Mutating a minibinder against a Streptomycetaceae DUF2267 protein

The target, a DUF2267 domain-containing protein from Streptomycetaceae: MRGRGPGRRGRLAGDPRRSSQHSTEGGRRMDEREFVRTVAERTGLSRQEAGDLTWATLETLAHRLSPGEARDLITELPEGLAEAVRRGTTDRIERFGHYDSVRRVAERTMLKEEEADRGVRTILAVLREAISEKEFNDLMSQLGTDFSQALESAG

The starting 90-residue minibinder: DDDDRRRRRRDRDDRRDRDRDRERDRLFRLLRFWWSFMNWKRDEYRDLVRFLKDNGGSGEAADEVRDAFRQEMKPYYEEIDEIWEQLERQ

This is the structural model for those sequences.
Amino acid sequence: MRGRGPGRRGRLAGDPRRSSQHSTEGGRRMDEREFVRTVAERTGLSRQEAGDLTWATLETLAHRLSPGEARDLITELPEGLAEAVRRGTTDRIERFGHYDSVRRVAERTMLKEEEADRGVRTILAVLREAISEKEFNDLMSQLGTDFSQALESAG
Amino acid sequence: DDDDRRRRRRDRDDRRDRDRDRERDRLFRLLRFWWSFMNWKRDEYRDLVRFLKDNGGSGEAADEVRDAFRQEMKPYYEEIDEIWEQLERQ
Repeated sequence: MRGRGPGRRGRLAGDPRRSSQHSTEGGRRMDEREFVRTVAERTGLSRQEAGDLTWATLETLAHRLSPGEARDLITELPEGLAEAVRRGTTDRIERFGHYDSVRRVAERTMLKEEEADRGVRTILAVLREAISEKEFNDLMSQLGTDFSQALESAG
Repeated sequence: DDDDRRRRRRDRDDRRDRDRDRERDRLFRLLRFWWSFMNWKRDEYRDLVRFLKDNGGSGEAADEVRDAFRQEMKPYYEEIDEIWEQLERQ
């Protein structure tokens, strides 16, 4: 027996209202739909799985970011993805590595751990393309060498 | 005469914008329904995976549950992709 009806899990990357908002301001690189499509293409996941993966990854990584860094990152993301970062932002910054990030993402998305691992690495690579070099370097500095090494080994 | 043309053009543009907004709203309501449904199904399967892990289930057993979830969701993903294609045409 199913224990509950349709539940709200907050704003996943698939939230339709958020994905329709486009900023016309300069500095935006990639809208949410293009970001998620790129992730899907590079991981081989379905569009919906890639959306869930993207949102879960950003929310999880935001637990590692100071509020100031999260605020800076948000200014360079489309609104749907920015919301994922906002939801993960906390005054109690957690200190977990890349592998723990993968496990958390796999649990939240129902992806297998190896798929979540490829996914997290892919999302970091797409972020490098989607945001300014300065902001990407600031992000990776707060995430630490564990994440930098993970990104390099995705090659 | 030119004022009449401007008014008619403005009225036609306003009506077209409202029609597009209504159709876009309908498509987003459909996506919201599917989004809620998929979240509910994912939560059910996640609860099962958590239950298995809490009761000594193997990683292989958990992966079988994940595979079952993904297999069940495939036709629903197809419905959602069609809605997104319609949105992209707008």

The binder began with a charged loop followed by two helices. They faced a site made up of the target's arginine-rich N-terminal stretch, including P16, a polar patch around Q48, E49 and D52, and the segment from E107 to E115. All structures and outcomes here reflect how a predictive model saw the interface, and none was measured in a lab. Each design was made from, and compared with, the best one so far, called the parent. Residues belong to the binder unless identified as the target's.

1. The first design combined F28H in helix 1 with V65M and R70I in helix 2, and predicted affinity fell sharply. It could not be placed reliably on the target. In the parent, F28 had rested on target P16, V65 had grazed target M110, and R70 had formed salt bridges with target E49 and E115. Isoleucine cannot pair with those acids, a plausible cost, though any of the mutations could have contributed.

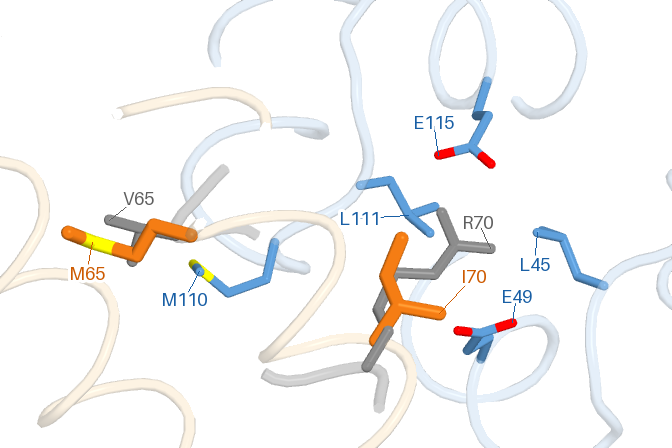
R70I and V65M overlaid on the parent's pose near target E49, M110 and E115, with old side chains gray, new ones orange and target residues blue. Here and below, any dashes link polar atoms that lie close in one sampled model; the text goes by what most predictions agree on, which may be fewer bonds.

2. D13L, in the opening loop, was predicted to be harmless. Neither aspartate nor leucine made lasting contact with the target, which probably explains why exchanging a charge for a hydrophobic group mattered so little. The parent was kept.

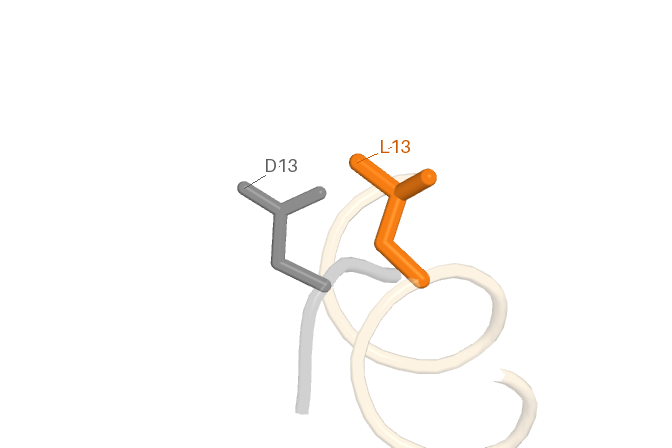
D13L, with no target residue near enough to draw.

3. With E44D in helix 1 and D63S and R70F in helix 2, predicted affinity was far lower. No dependable binding arrangement emerged. E44 had only brushed target R2 and G3, while D63 had lain against target K112. Serine removed a negative charge beside that lysine, and phenylalanine could not replace the salt bridges of R70. Their separate effects remained unknown.

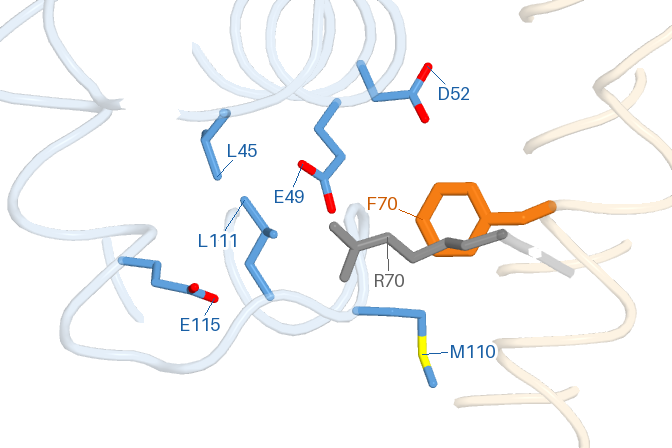
R70F near target L45, E49, M110 and E115.

4. L31I, K41R and Y45E, all in helix 1, were together predicted to be very harmful. The binder's position became uncertain. L31 had touched target P16 and Y45 had covered target M110, whereas K41 had no regular partner. Putting a charged glutamate where an aromatic ring had met methionine was a likely, but unproven, cause.

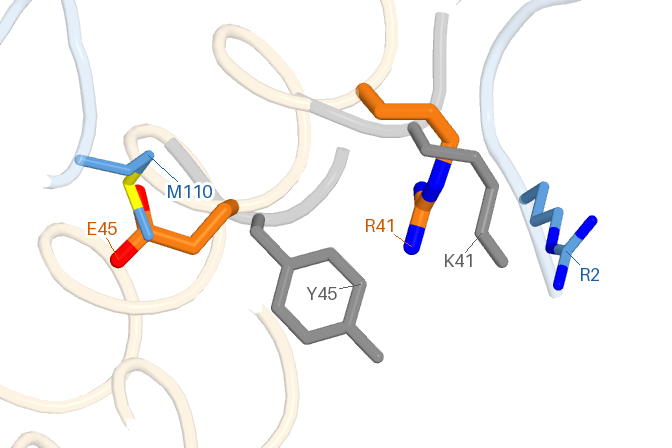
Y45E and K41R overlaid on the parent's pose near target R2 and M110.

5. The loop mutations R6F and R12G came with R46M in helix 1, and predicted affinity rose. Neither loop position engaged the target before or after. R46 had hydrogen-bonded to the backbone of target R108, but also sat near the like charges of target R4 and R9. Methionine gave up that bond and avoided the repulsion while still packing against target R108 and M110. Shedding positive charge may have suited this basic surface, although no mutation was tested alone. This design became the parent.

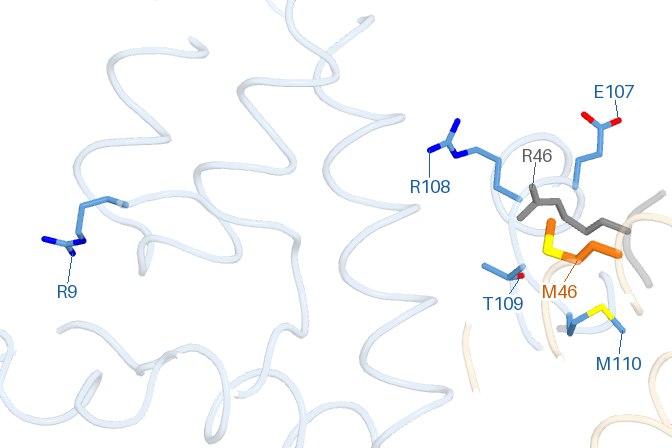
R46M beside target R9, R108, T109 and M110.

6. R9F in the loop, with R24E and M38A in helix 1, raised predicted affinity. Positions 9 and 24 remained without steady contacts. M38 had only skimmed target Q48, but alanine nestled against it, W35 reached it too, and N39 gained a hydrogen bond to it as D81 lost one. A smaller side chain may have let helix 1 approach more closely, and the drop in positive charge may also have helped. All three mutations were carried forward.

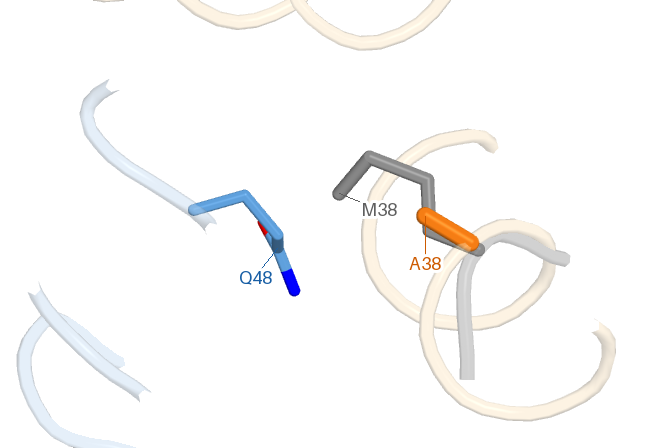
M38A beside target Q48.

7. Predicted affinity held roughly level with R42L and D47N in helix 1 and W84F in helix 2. Position 42 traded a salt bridge with target D52 for packing on target M110. N47 lost the aspartate's salt bridges to target R2 and R4, and F84 kept target R33 and R47 but let go of target P16. New hydrophobic contact may have offset the losses, or those contacts may have mattered little. The parent stayed.

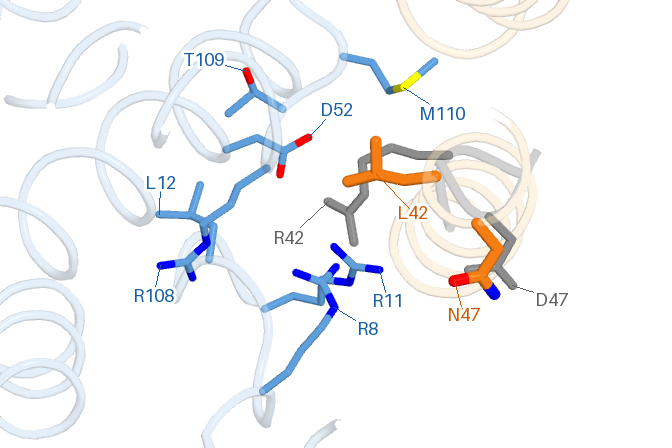
R42L and D47N with target R8, D52, R108 and M110.

8. F69A, alone in helix 2, was predicted to be very harmful. The phenylalanine ring had pressed against target M110, which alanine could hardly reach. The binder shifted: R42 and R70 moved onto that methionine, while L31 left target P16 and both A38 and N39 left target Q48. The ring therefore seemed to hold the wider interface in register, perhaps by supporting the binder's own fold as well.

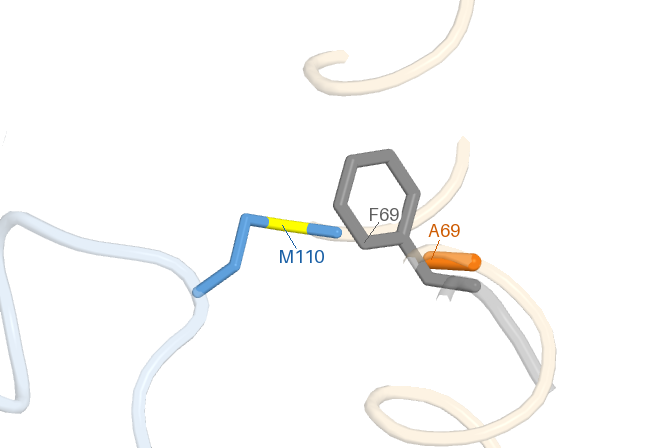
F69A beside target M110.

9. For A38I and N39D in helix 1, plus D81Q in helix 2, predicted affinity was lower. The bulkier I38 made only glancing contact with target Q48, and D39 lost the asparagine's hydrogen bond to it. Q81 lost the bond that D81 had made to the backbone of target R47. This polar patch appeared to need a close fit, though the blame could not be divided.

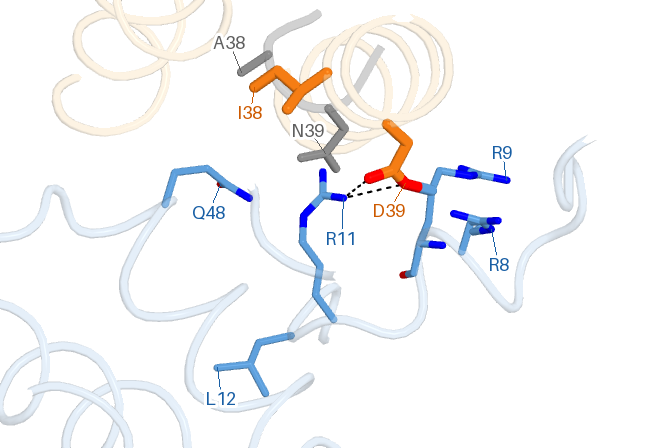
N39D and A38I with target R11, L12 and Q48.

10. Y77R, in helix 2, lowered predicted affinity. Tyrosine had lain across target S46, Q48 and E49. Arginine gained a salt bridge to target E49 but no longer covered target Q48, and the binder moved, costing N39 its hydrogen bond and W35 its contact with target P16. The new charge pair apparently could not make up for the fit of a flat ring.

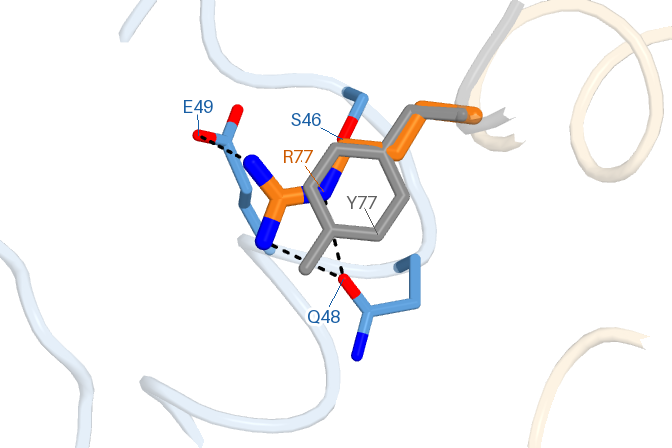
Y77R beside target S46, Q48 and E49.

11. D25N and R42A in helix 1 were joined by D81T in helix 2, and predicted affinity fell steeply. Position 25 had no steady partner in either form. A42 lost the salt bridge to target D52, and T81 lost contact with target S46 and R47. Design 7 had tolerated losing the same bridge, so the loss of bulk at 42, the mutation at 81, or both offered a better explanation.

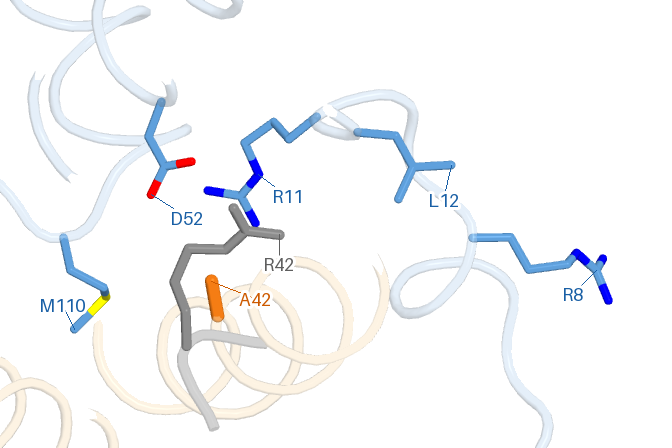
R42A with target R11, D52 and M110.

12. R42F in helix 1, with I80A and E88D in helix 2, gave a much lower predicted affinity. The binder settled differently, with F42 against target E107 and R108 instead of target D52. A80 packed on target Q48, and the shorter D88 kept a salt bridge to target R47 but not target R37. F28 and L31 both left target P16. New salt bridges elsewhere evidently did not compensate for the rearrangement.

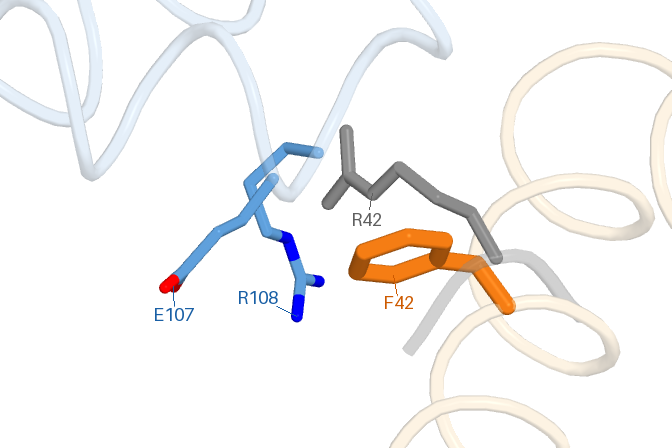
R42F near target E107 and R108, with the parent overlaid on the new pose.

13. The combination of R42Y in helix 1 with R66Q and Y77T in helix 2 was predicted to be severely harmful. It yielded no trustworthy pose. The parent had used R42 at target D52, R66 at target M110, L111 and K112, and Y77 around target Q48. Disturbing all these areas at once may have left too little to orient the binder.

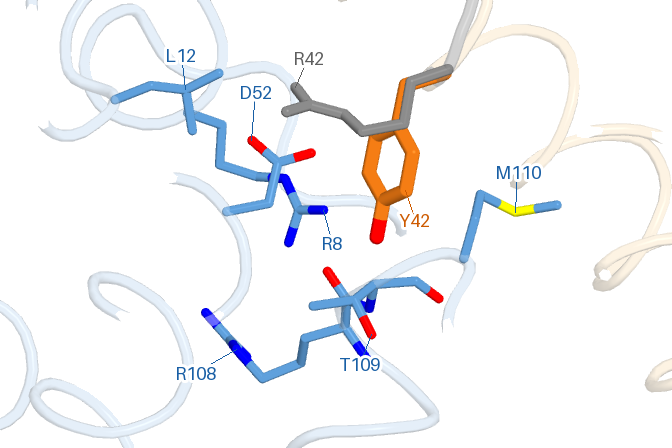
R42Y overlaid on the parent's pose near target D52, R108 and M110.

14. Y77H, in helix 2, was predicted to be helpful. Histidine preserved the tyrosine's packing on target S46, Q48 and E49 and added hydrogen bonds to the first two. The backbone of A38 also bonded to target Q48, replacing its earlier packing. Unlike arginine, this compact ring with its polar nitrogens seemed to match both the shape and the chemistry of the patch. It was retained in the new parent.

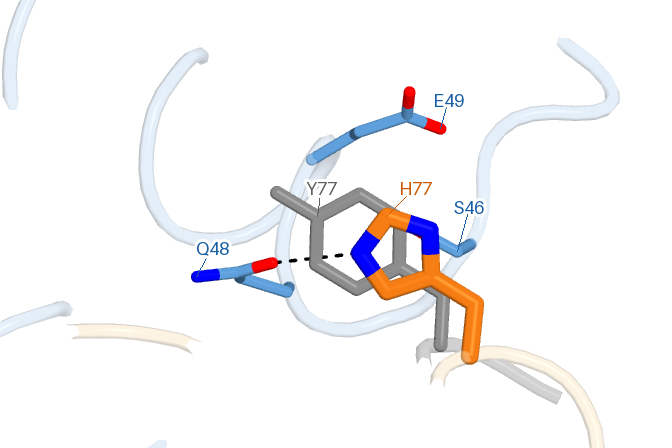
Y77H beside target S46, Q48 and E49.

15. After R32I and D47P in helix 1 and E88N in helix 2, predicted affinity dropped a long way. I32 replaced a like-charge encounter with target R17 by packing, but N88 lost the salt bridges to target R37 and R47, and the binder shifted. D47 had scarcely met target R4, so any harm from proline more likely came from distorting the helix. The individual contributions were unresolved.

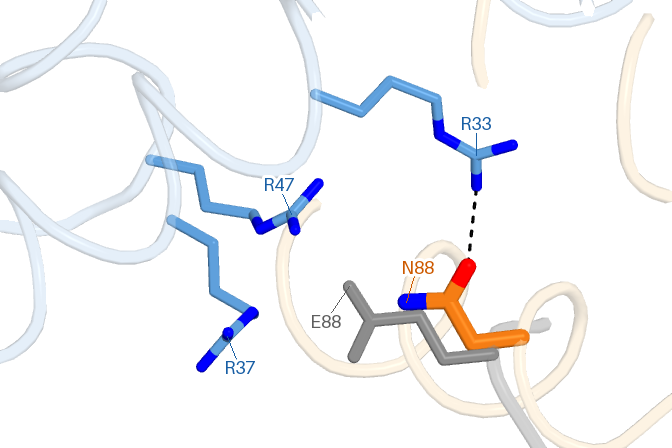
E88N near target R33, R37 and R47.

16. R5N, in the loop, left predicted affinity essentially unchanged. Neither side chain engaged the target consistently, and removing this one positive charge brought no clear benefit. The mutation was not kept.

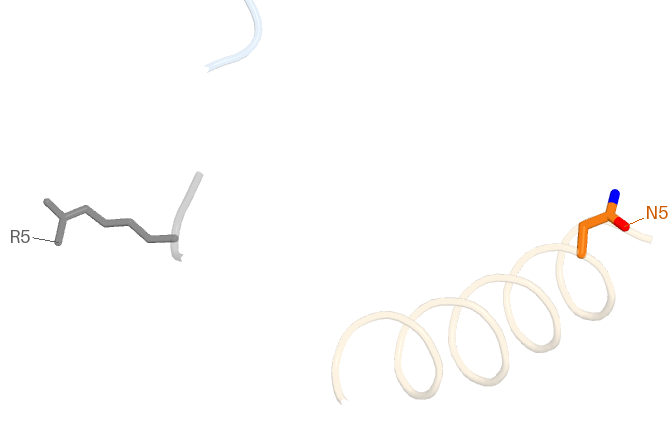
R5N, with no target residue within drawing range.

17. With R66Q, D67E and R70Y, all in helix 2, predicted affinity was far lower. The model found no convincing placement. R66 had hydrogen-bonded to the backbone of target A106 and L111, D67 had paired with target K112, and R70 had bridged target E49 and E115. Glutamate preserved the charge at 67, making the lost arginines the likelier causes.

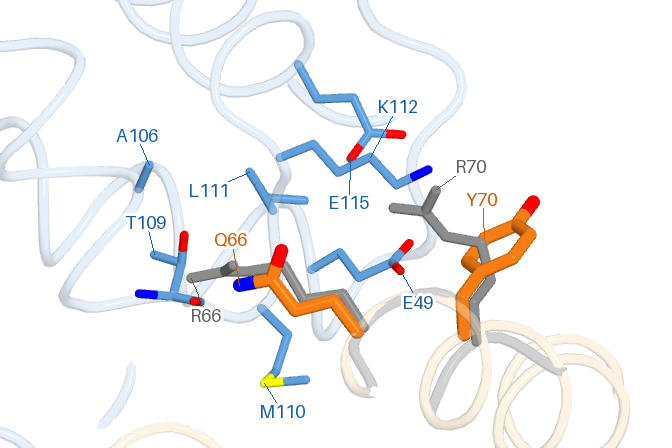
R66Q and R70Y overlaid on the parent's pose near target E49, A106, L111 and E115.

18. D1E and P2 in place of D2 (D2P) in the loop, with R32E in helix 1, were predicted to be harmless. The loop positions still had no regular partners. E32 turned the like-charge encounter with target R17 into a salt bridge, but R66 lost its bond to target A106 and E88 its bridge to target R47. These changes may have cancelled out, and the parent was kept.

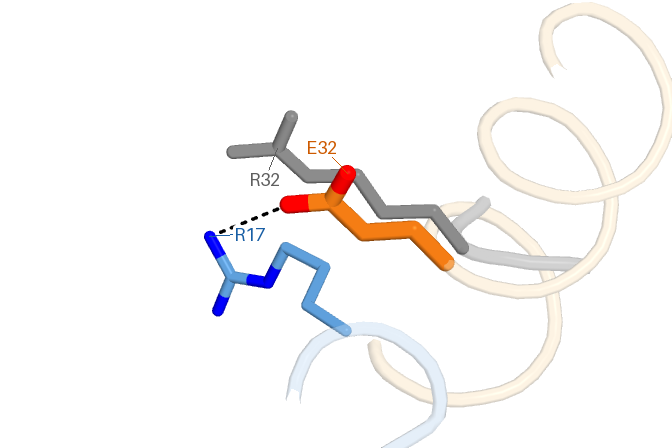
R32E beside target R17.

The best design overall was design 14, whose interface was confidently modelled and whose predicted affinity was far higher than at the start. It carried R6F, R9F, R12G, R24E, M38A, R46M and Y77H.

Its sequence: DDDDRFRRFRDGDDRRDRDRDREEDRLFRLLRFWWSFANWKRDEYMDLVRFLKDNGGSGEAADEVRDAFRQEMKPYHEEIDEIWEQLERQ

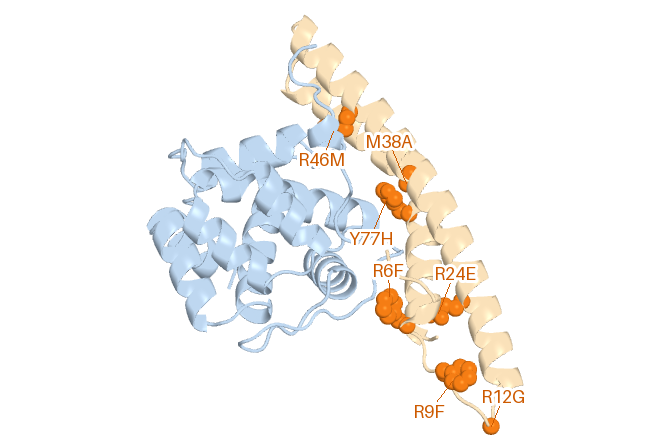
The whole final complex, with the target pale blue, the binder pale orange and side chains that differ from the start as orange spheres.

For this target, the predictions favor a hydrophobic cradle for target M110, built from Y45, M46, V49 and F69, with the clearest evidence for a large side chain at 69. Around target Q48 they favor a close, hydrogen-bonded fit: histidine at 77 and, less certainly, a small residue at 38, asparagine at 39 and aspartate at 81. F28, L31 and W35 supplied hydrophobic cover for target P16.

The favored designs also matched charges locally, with R70 facing target E49 and E115, D67 facing target K112, and E88 facing target R37 and R47, while R66 bonded to the target backbone. Every design that replaced R66 or R70 lost its pose, though always alongside other mutations. Position 42 accepted arginine or leucine, whereas alanine and aromatic rings appeared only in designs with much lower predicted affinity.

The predictions argue against shrinking F69, placing arginine at 77 and, more tentatively, keeping arginine at 46 near the target's own arginines. Single mutations in the opening loop changed little, and a new salt bridge was no guarantee of higher predicted affinity.